# Reading a minibinder interface, one swap at a time

The starting design is a 90-residue minibinder set against a putative GNAT-family acetyltransferase from Gammaproteobacteria.

Target sequence: MEIDTNSLNLRDLTKDSFYAVCLLSVKPEQVNHVDSNAISIAEASFSESAWFKGIYLNDIAIGFVMVDVKPNENKYYLWRFMIDAKYQGFGLGKRSIELLLIELKNQFGASKLTTSVVSSENSPLRFYESLGFRLSGSLIDGRERELILSF

Starting design: QRPRRYRLNVKLSGVIRAFRNLLELFGLYDPATDRELAAVVNDPAALRAFMARQGERLAARTGDEQDLRTFFTFADAFLEVYDELRAEEQ

The two are predicted to dock like this:
Amino acid sequence: MEIDTNSLNLRDLTKDSFYAVCLLSVKPEQVNHVDSNAISIAEASFSESAWFKGIYLNDIAIGFVMVDVKPNENKYYLWRFMIDAKYQGFGLGKRSIELLLIELKNQFGASKLTTSVVSSENSPLRFYESLGFRLSGSLIDGRERELILSF
Amino acid sequence: QRPRRYRLNVKLSGVIRAFRNLLELFGLYDPATDRELAAVVNDPAALRAFMARQGERLAARTGDEQDLRTFFTFADAFLEVYDELRAEEQ
């Protein structure tokens, strides 16, 4: 597979592209263990502060990202982030986060992005650390370990 | 109930707006449908039945099977999140 990371872009989802993004989250063996993009979009629809994009290589949907944006509190929380299994292992996740940070800085003046992991989960921690997040030493809601990415 | 890494700003108070927006996306929104939605929004079984009827309306006017599949995929997801939010309110 030939991958040009310069073709990565973040896009608003339209009526015509929603279906394509929903298909990205579905592999038979993963359906019962991973939130679908349809669920994430539903959650965004019930939210006043959800900000989300499709992740594209040129015109091909390869992933999805959602951030809870609260500019008046200077808080930005990475809520969902996925790259389709076919496109994993090419550095596309890290490059997508770099584009996300640029977009958040340009649109909101953001300089810090947070996320969190359940205290007992080591695999998600390693994933976020590989994207540049670092543990802050704090807990969110008394149970999730906070991670911070400054930019 | 699925585990969440962090729950922010997903609120039951947005339920009518969320379902209204979904119906608008598929061209199924009008004042009569909005009144029916408002009447059923606090009854999960009635809301589920209402969404099934909207799928039938879409099916009656489209031959596009992907359009129907997309509608029901989102309707099911919206109803699932709605059920979770109601459970959290108890």

The binder's first and fourth helices rest on a target helix that includes Ala38, Ile39, Ala42, Ser45 and Phe46, and reach across to the target's Phe18 and Tyr19. The binder's N-terminal loop runs past the target's Tyr77 and Trp79.

Every structure here is a model, and every binding outcome is computed rather than measured. Each mutant makes one swap in the baseline, the best binder so far.

## 1. p.Phe74Lys

Phe74, in helix 4, lies against the target's Phe18, Cys22, Ala38 and Ile41. The lysine mutant is predicted to bind far less tightly than the baseline. It finds no reliable pose, probably because a charge is costly to bury in this hydrophobic patch.

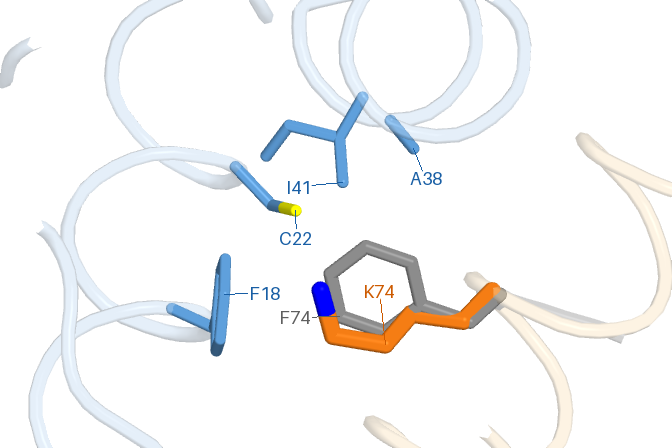
The p.Phe74Lys mutant is laid onto the baseline's pose, with the old side chain gray, the new one orange, and target Phe18, Cys22, Ala38 and Ile41 blue. Dashes in these pictures mark polar contacts in a single prediction; the description keeps to bonds found in a majority of the models.

## 2. p.Arg17Phe

Arg17, in helix 1, hydrogen-bonds to the backbone of target Ser45. With phenylalanine, predicted affinity trails the baseline's. The ring makes no lasting target contact and cannot donate that hydrogen bond, which may explain the loss.

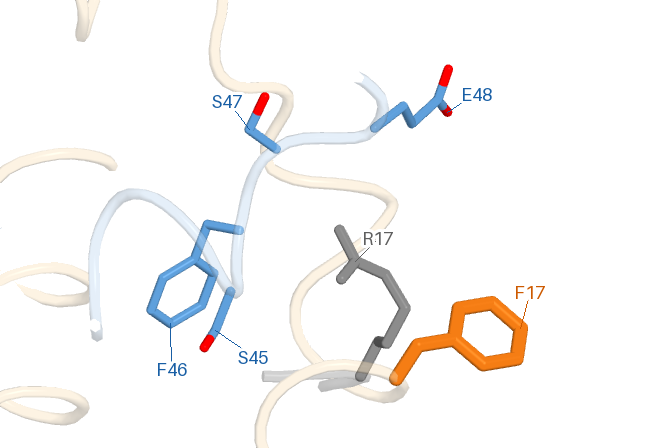
The p.Arg17Phe swap appears beside target Ser45, Phe46, Ser47 and Glu48.

## 3. p.Leu8Ile

Leu8, in the N-terminal loop, only grazes target Trp79. Following the swap to isoleucine, the complex shows essentially unchanged computed binding. Isoleucine brushes the same ring, and moving a branch probably matters little at so light a contact.

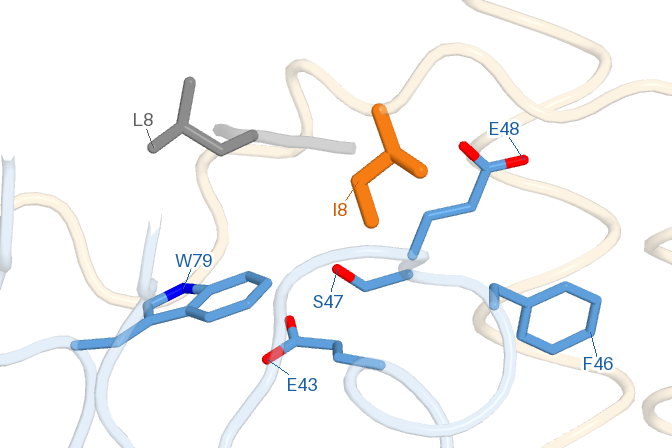
For p.Leu8Ile, the old binder is laid onto the new pose near target Glu43, Phe46 and Trp79.

## 4. p.Asn9Tyr

Loop residue Asn9 makes a backbone hydrogen bond to target Ser47. With tyrosine here, the binder is expected to bind about equally well. Tyr9 has no stable partner, and binder Lys11 loses its backbone bond to target Phe46. Target Trp79 trades binder Val10 for binder Tyr6, suggesting that the loop can rearrange cheaply.

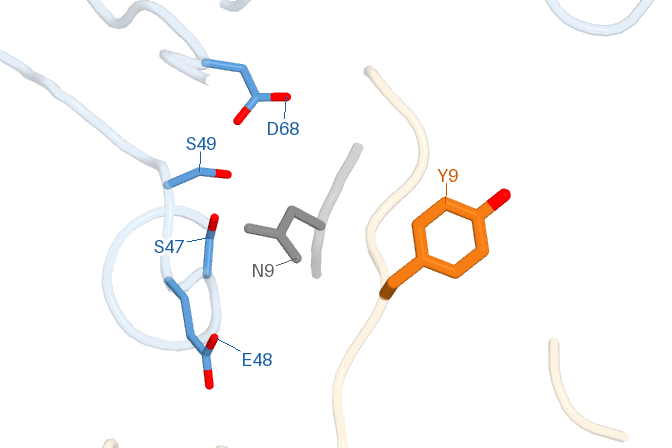
The p.Asn9Tyr swap appears with target Ser47, Glu48, Ser49 and Asp68.

## 5. p.Ala77Leu

Ala77, in helix 4, sits against target Ala38 and Ile39. Here's what leucine does: it sharply lowers predicted affinity. Leu77 keeps only the Ala38 contact, the binder shifts, and its Thr70 leaves target Tyr19. The helices probably approach too closely here to admit a larger side chain.

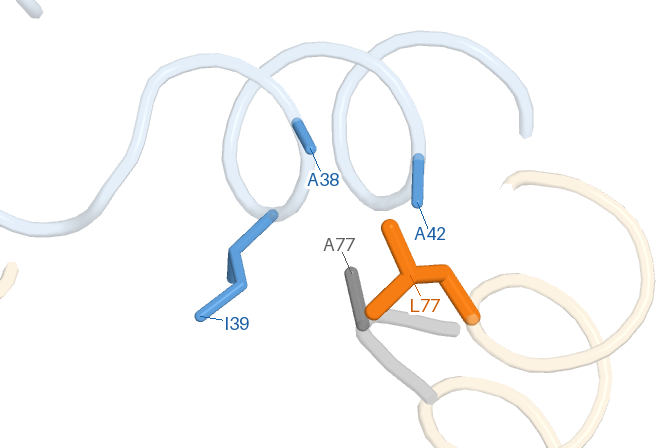
Target Ala38, Ile39 and Ala42 are drawn around p.Ala77Leu.

## 6. p.Arg4Lys

Loop residue Arg4 forms a salt bridge with target Glu43 but also lies near the positively charged target Arg80. The lysine mutant is modeled as about as good a binder as the baseline. Lys4 rests against target Glu144 instead, so losing an attraction may be offset by escaping a repulsion.

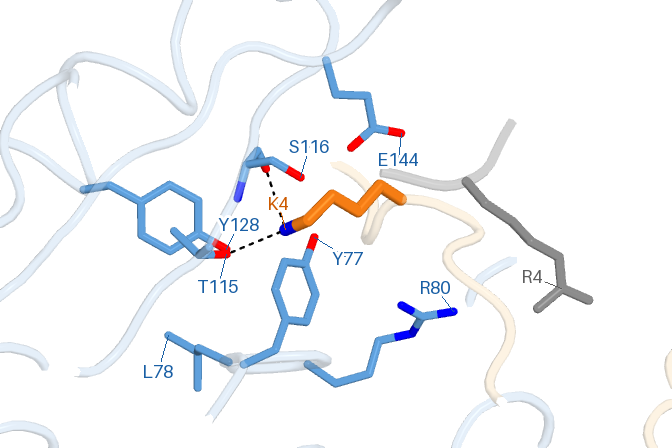
The p.Arg4Lys swap appears among target residues including Tyr77, Arg80 and Glu144.

## 7. p.Phe78Ile

Phe78, in helix 4, covers target Ala42, Ser45 and Phe46. The isoleucine mutant is expected to bind far less tightly than the baseline. Ile78 misses Ser45, the binder moves, and its Phe19 parts from target Phe46. A shorter, branched side chain seems unable to replace the ring's broad face.

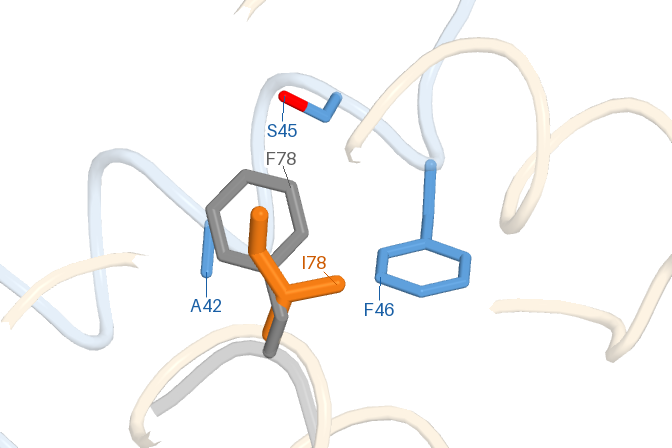
Target Ala42, Ser45 and Phe46 are shown with p.Phe78Ile.

## 8. p.Val15Ala

Val15, in helix 1, touches target Phe46. The predicted affinity conferred by alanine exceeds the baseline's, and this mutant replaces the starting design as the baseline. Ala15 touches the same ring, so contacts alone don't explain the gain. Alanine may ease crowding, and it generally suits helices better than valine.

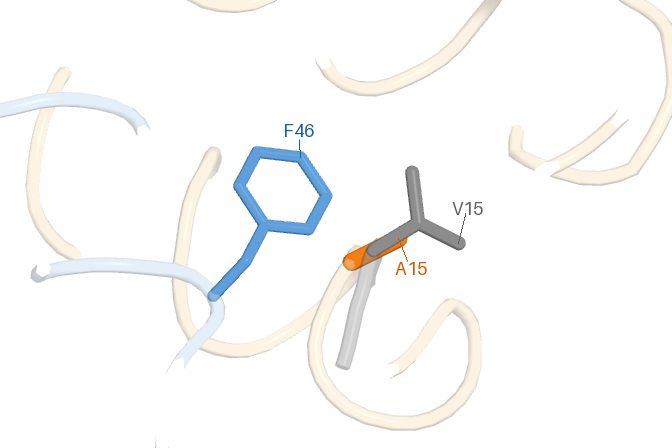
The p.Val15Ala swap is shown beside target Phe46.

## 9. p.Phe74Ile

Phe74 still meets target Phe18, Cys22, Ala38 and Ile41. After the swap to isoleucine, modeled binding is about unchanged, and the baseline stays. Ile74 reaches only Phe18, suggesting that a nonpolar side chain can serve here without being aromatic or covering the whole patch.

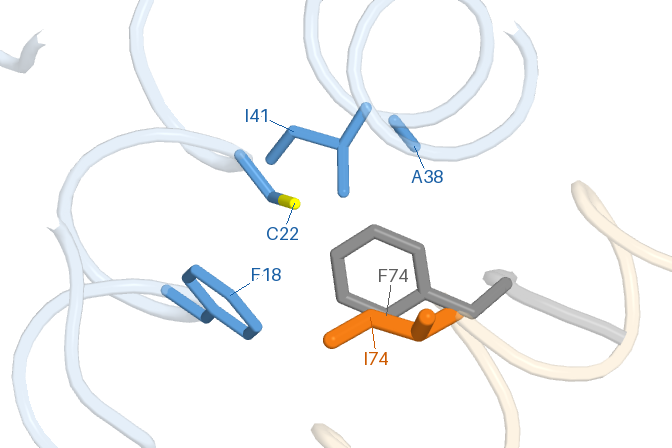
The p.Phe74Ile swap appears with target Phe18, Cys22, Ala38 and Ile41.

## 10. p.Gln66Asp

In the baseline, Gln66 of helix 4 leans on target Tyr19 and hydrogen-bonds to it. If aspartate takes its place, the binder is predicted to bind about equally well. Asp66 preserves both interactions, plausibly because a carboxylate also makes a good partner for tyrosine.

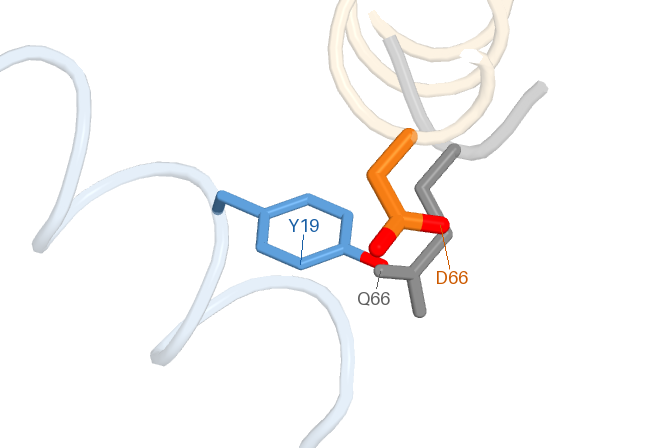
Target Tyr19 is drawn next to p.Gln66Asp.

## 11. p.Ala18Phe

Ala18, in helix 1, nestles against target Ser45 and Phe46. Putting phenylalanine here greatly lowers computed affinity. No convincing bound arrangement emerges, most likely because the ring has no room between the helices.

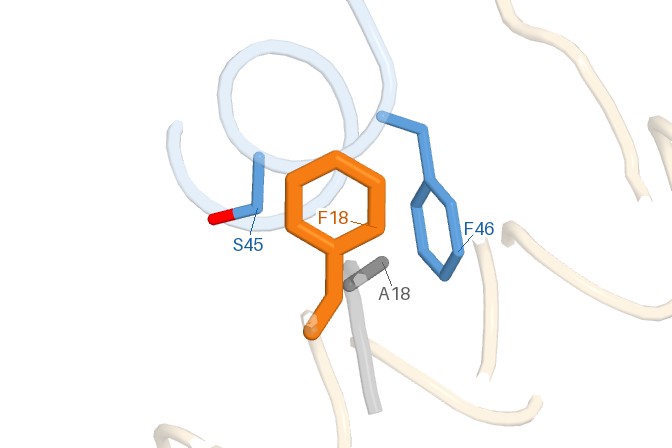
The p.Ala18Phe swap is shown with target Ser45 and Phe46.

## 12. p.Leu25Thr

Leu25, farther along helix 1, contacts target Lys15 and Phe18. The threonine mutant is predicted to be roughly as good a binder as the baseline. Thr25 keeps both contacts, so this spot apparently doesn't require a large hydrophobic side chain.

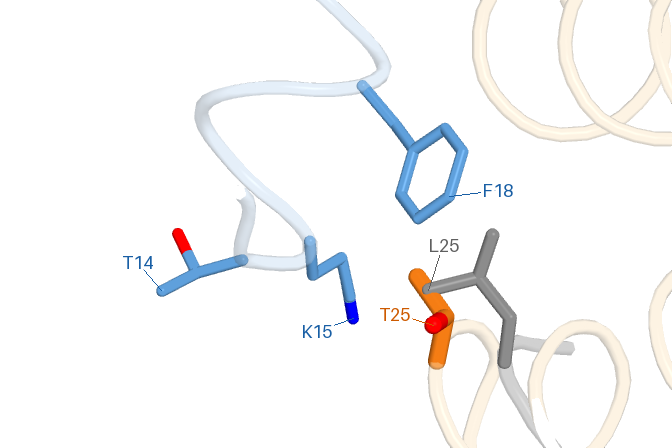
Target Thr14, Lys15 and Phe18 are drawn around p.Leu25Thr.

## 13. p.Asn9Thr

Asn9 now makes backbone hydrogen bonds to target Ser47 and Glu48. The threonine mutant is expected to bind about as tightly as the baseline. Thr9 bonds to target Ser47 and Ser49, perhaps compensating as binder Leu8 slips off target Asp68 and Trp79.

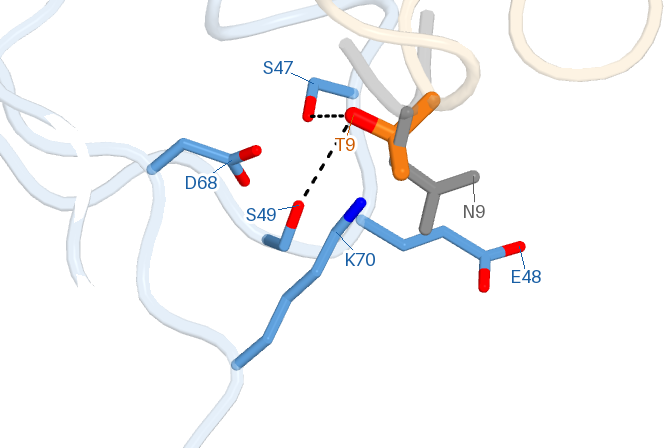
The p.Asn9Thr swap appears near target Ser47, Glu48, Ser49 and Asp68.

## 14. p.Gln66Glu

Gln66 offers target Tyr19 both packing and a hydrogen bond. The computed affinity with glutamate roughly equals the baseline's. Glu66 keeps only the packing, which suggests that the hydrogen bond contributes little.

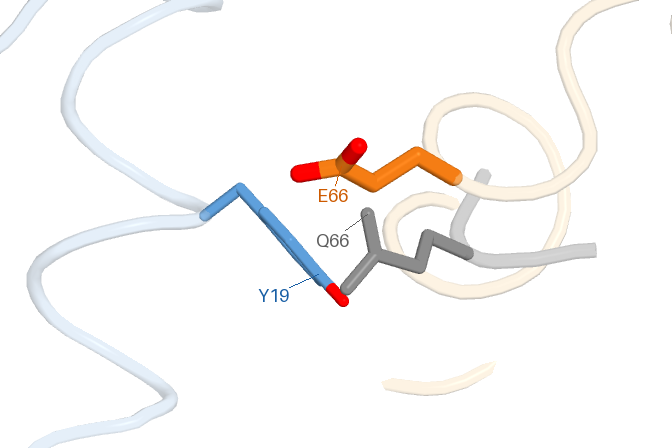
The p.Gln66Glu swap is shown beside target Tyr19.

## 15. p.Phe74Leu

Phe74 spans the patch formed by target Phe18, Cys22, Ala38 and Ile41. Following the swap to leucine, the complex shows greatly improved predicted binding, and this mutant becomes the baseline.

Leu74 touches just target Phe18 and Ile41, but the binder's loop gains contacts. Arg5 forms a salt bridge with target Asp35, Tyr6 makes a backbone hydrogen bond to target Arg80, and Arg7 meets target Glu43. Leucine branches farther from the backbone than isoleucine and is smaller than phenylalanine, a shape that may let the whole binder settle more snugly.

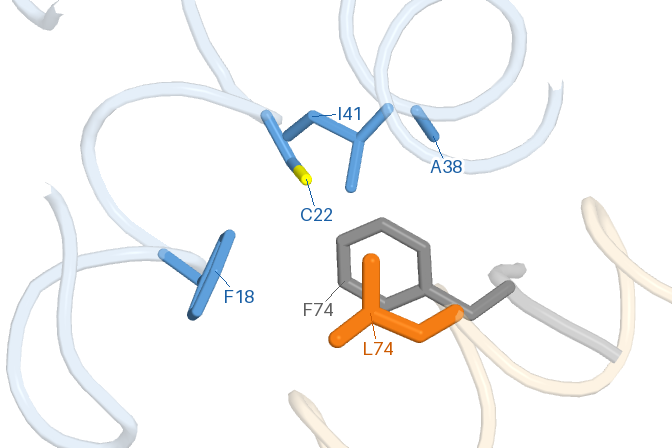
Target Phe18, Cys22, Ala38 and Ile41 are drawn around p.Phe74Leu.

## 16. p.Ala15Leu

Ala15 rests on target Phe46. If leucine replaces it, the binder is expected to bind far worse. Leu15 still touches that ring, but the newly gained contacts of binder Arg5, Tyr6 and Arg7 disappear. Given alanine's advantage over valine too, extra bulk here probably disturbs how the binder sits.

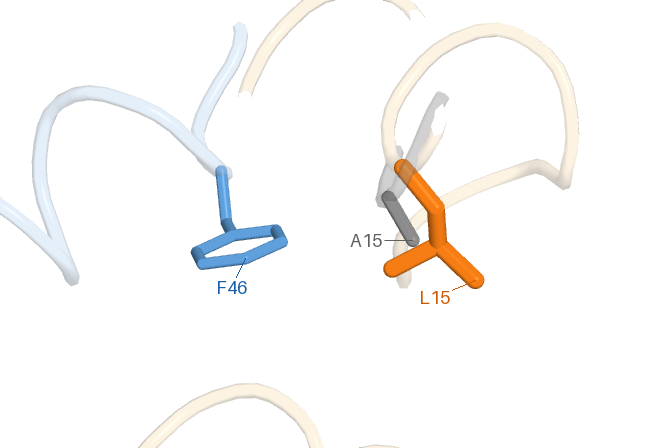
The p.Ala15Leu swap appears next to target Phe46.

## 17. p.Leu8Pro

Leu8 now lies against target Asp68, Tyr77 and Trp79, with a backbone hydrogen bond to target Ser47. The proline mutant is predicted to be a better binder than the baseline and is carried forward.

Pro8 keeps the packing but loses the hydrogen bond. Binder Arg4 gains a backbone bond to target Arg143, binder Tyr6 switches its backbone bond from target Arg80 to Glu144, and binder Phe78 leaves target Phe46. Proline restricts the backbone as leucine and isoleucine cannot, and may hold the loop in a useful shape.

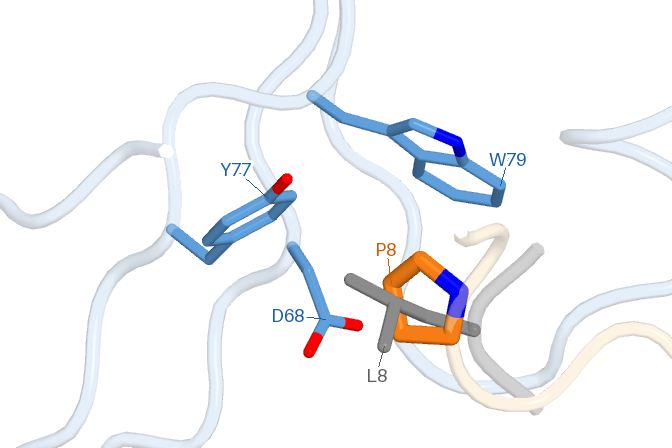
The p.Leu8Pro swap is shown with target Asp68, Tyr77 and Trp79.

## What this target wants

The best design combines p.Val15Ala, p.Phe74Leu and p.Leu8Pro. Its interface is modeled with confidence, and it is predicted to bind far better than the start.

Final design: QRPRRYRPNVKLSGAIRAFRNLLELFGLYDPATDRELAAVVNDPAALRAFMARQGERLAARTGDEQDLRTFFTLADAFLEVYDELRAEEQ

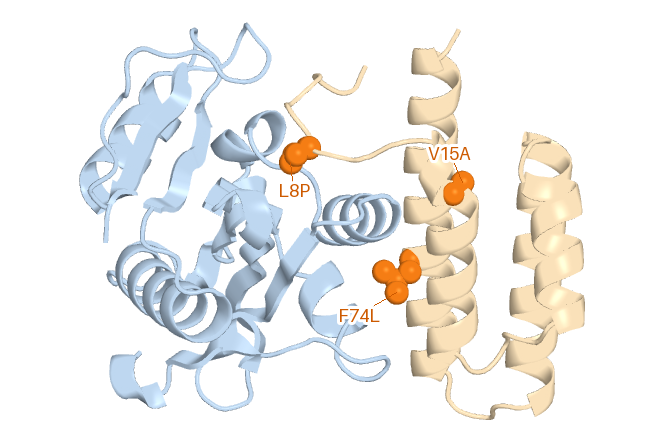
The final complex shows the target in pale blue and the binder in pale orange, with side chains that differ from the start as orange spheres.

The predictions favor a close, nonpolar fit along the target helix from Ala38 to Phe46. On the binder, that means small alanines at 15, 18 and 77, a broad phenylalanine at 78, and leucine at 74 facing target Phe18 and Ile41. Around this core, they favor arginine at 17 to hydrogen-bond to the target backbone, and proline at 8 against target Tyr77 and Trp79.

Binder positions 4, 9, 25 and 66 tolerate the swaps tried. The changes to avoid, according to the predictions, are added bulk at 15, 18 or 77, lysine's charge at 74, isoleucine in place of the ring at 78, and a nonpolar ring at 17.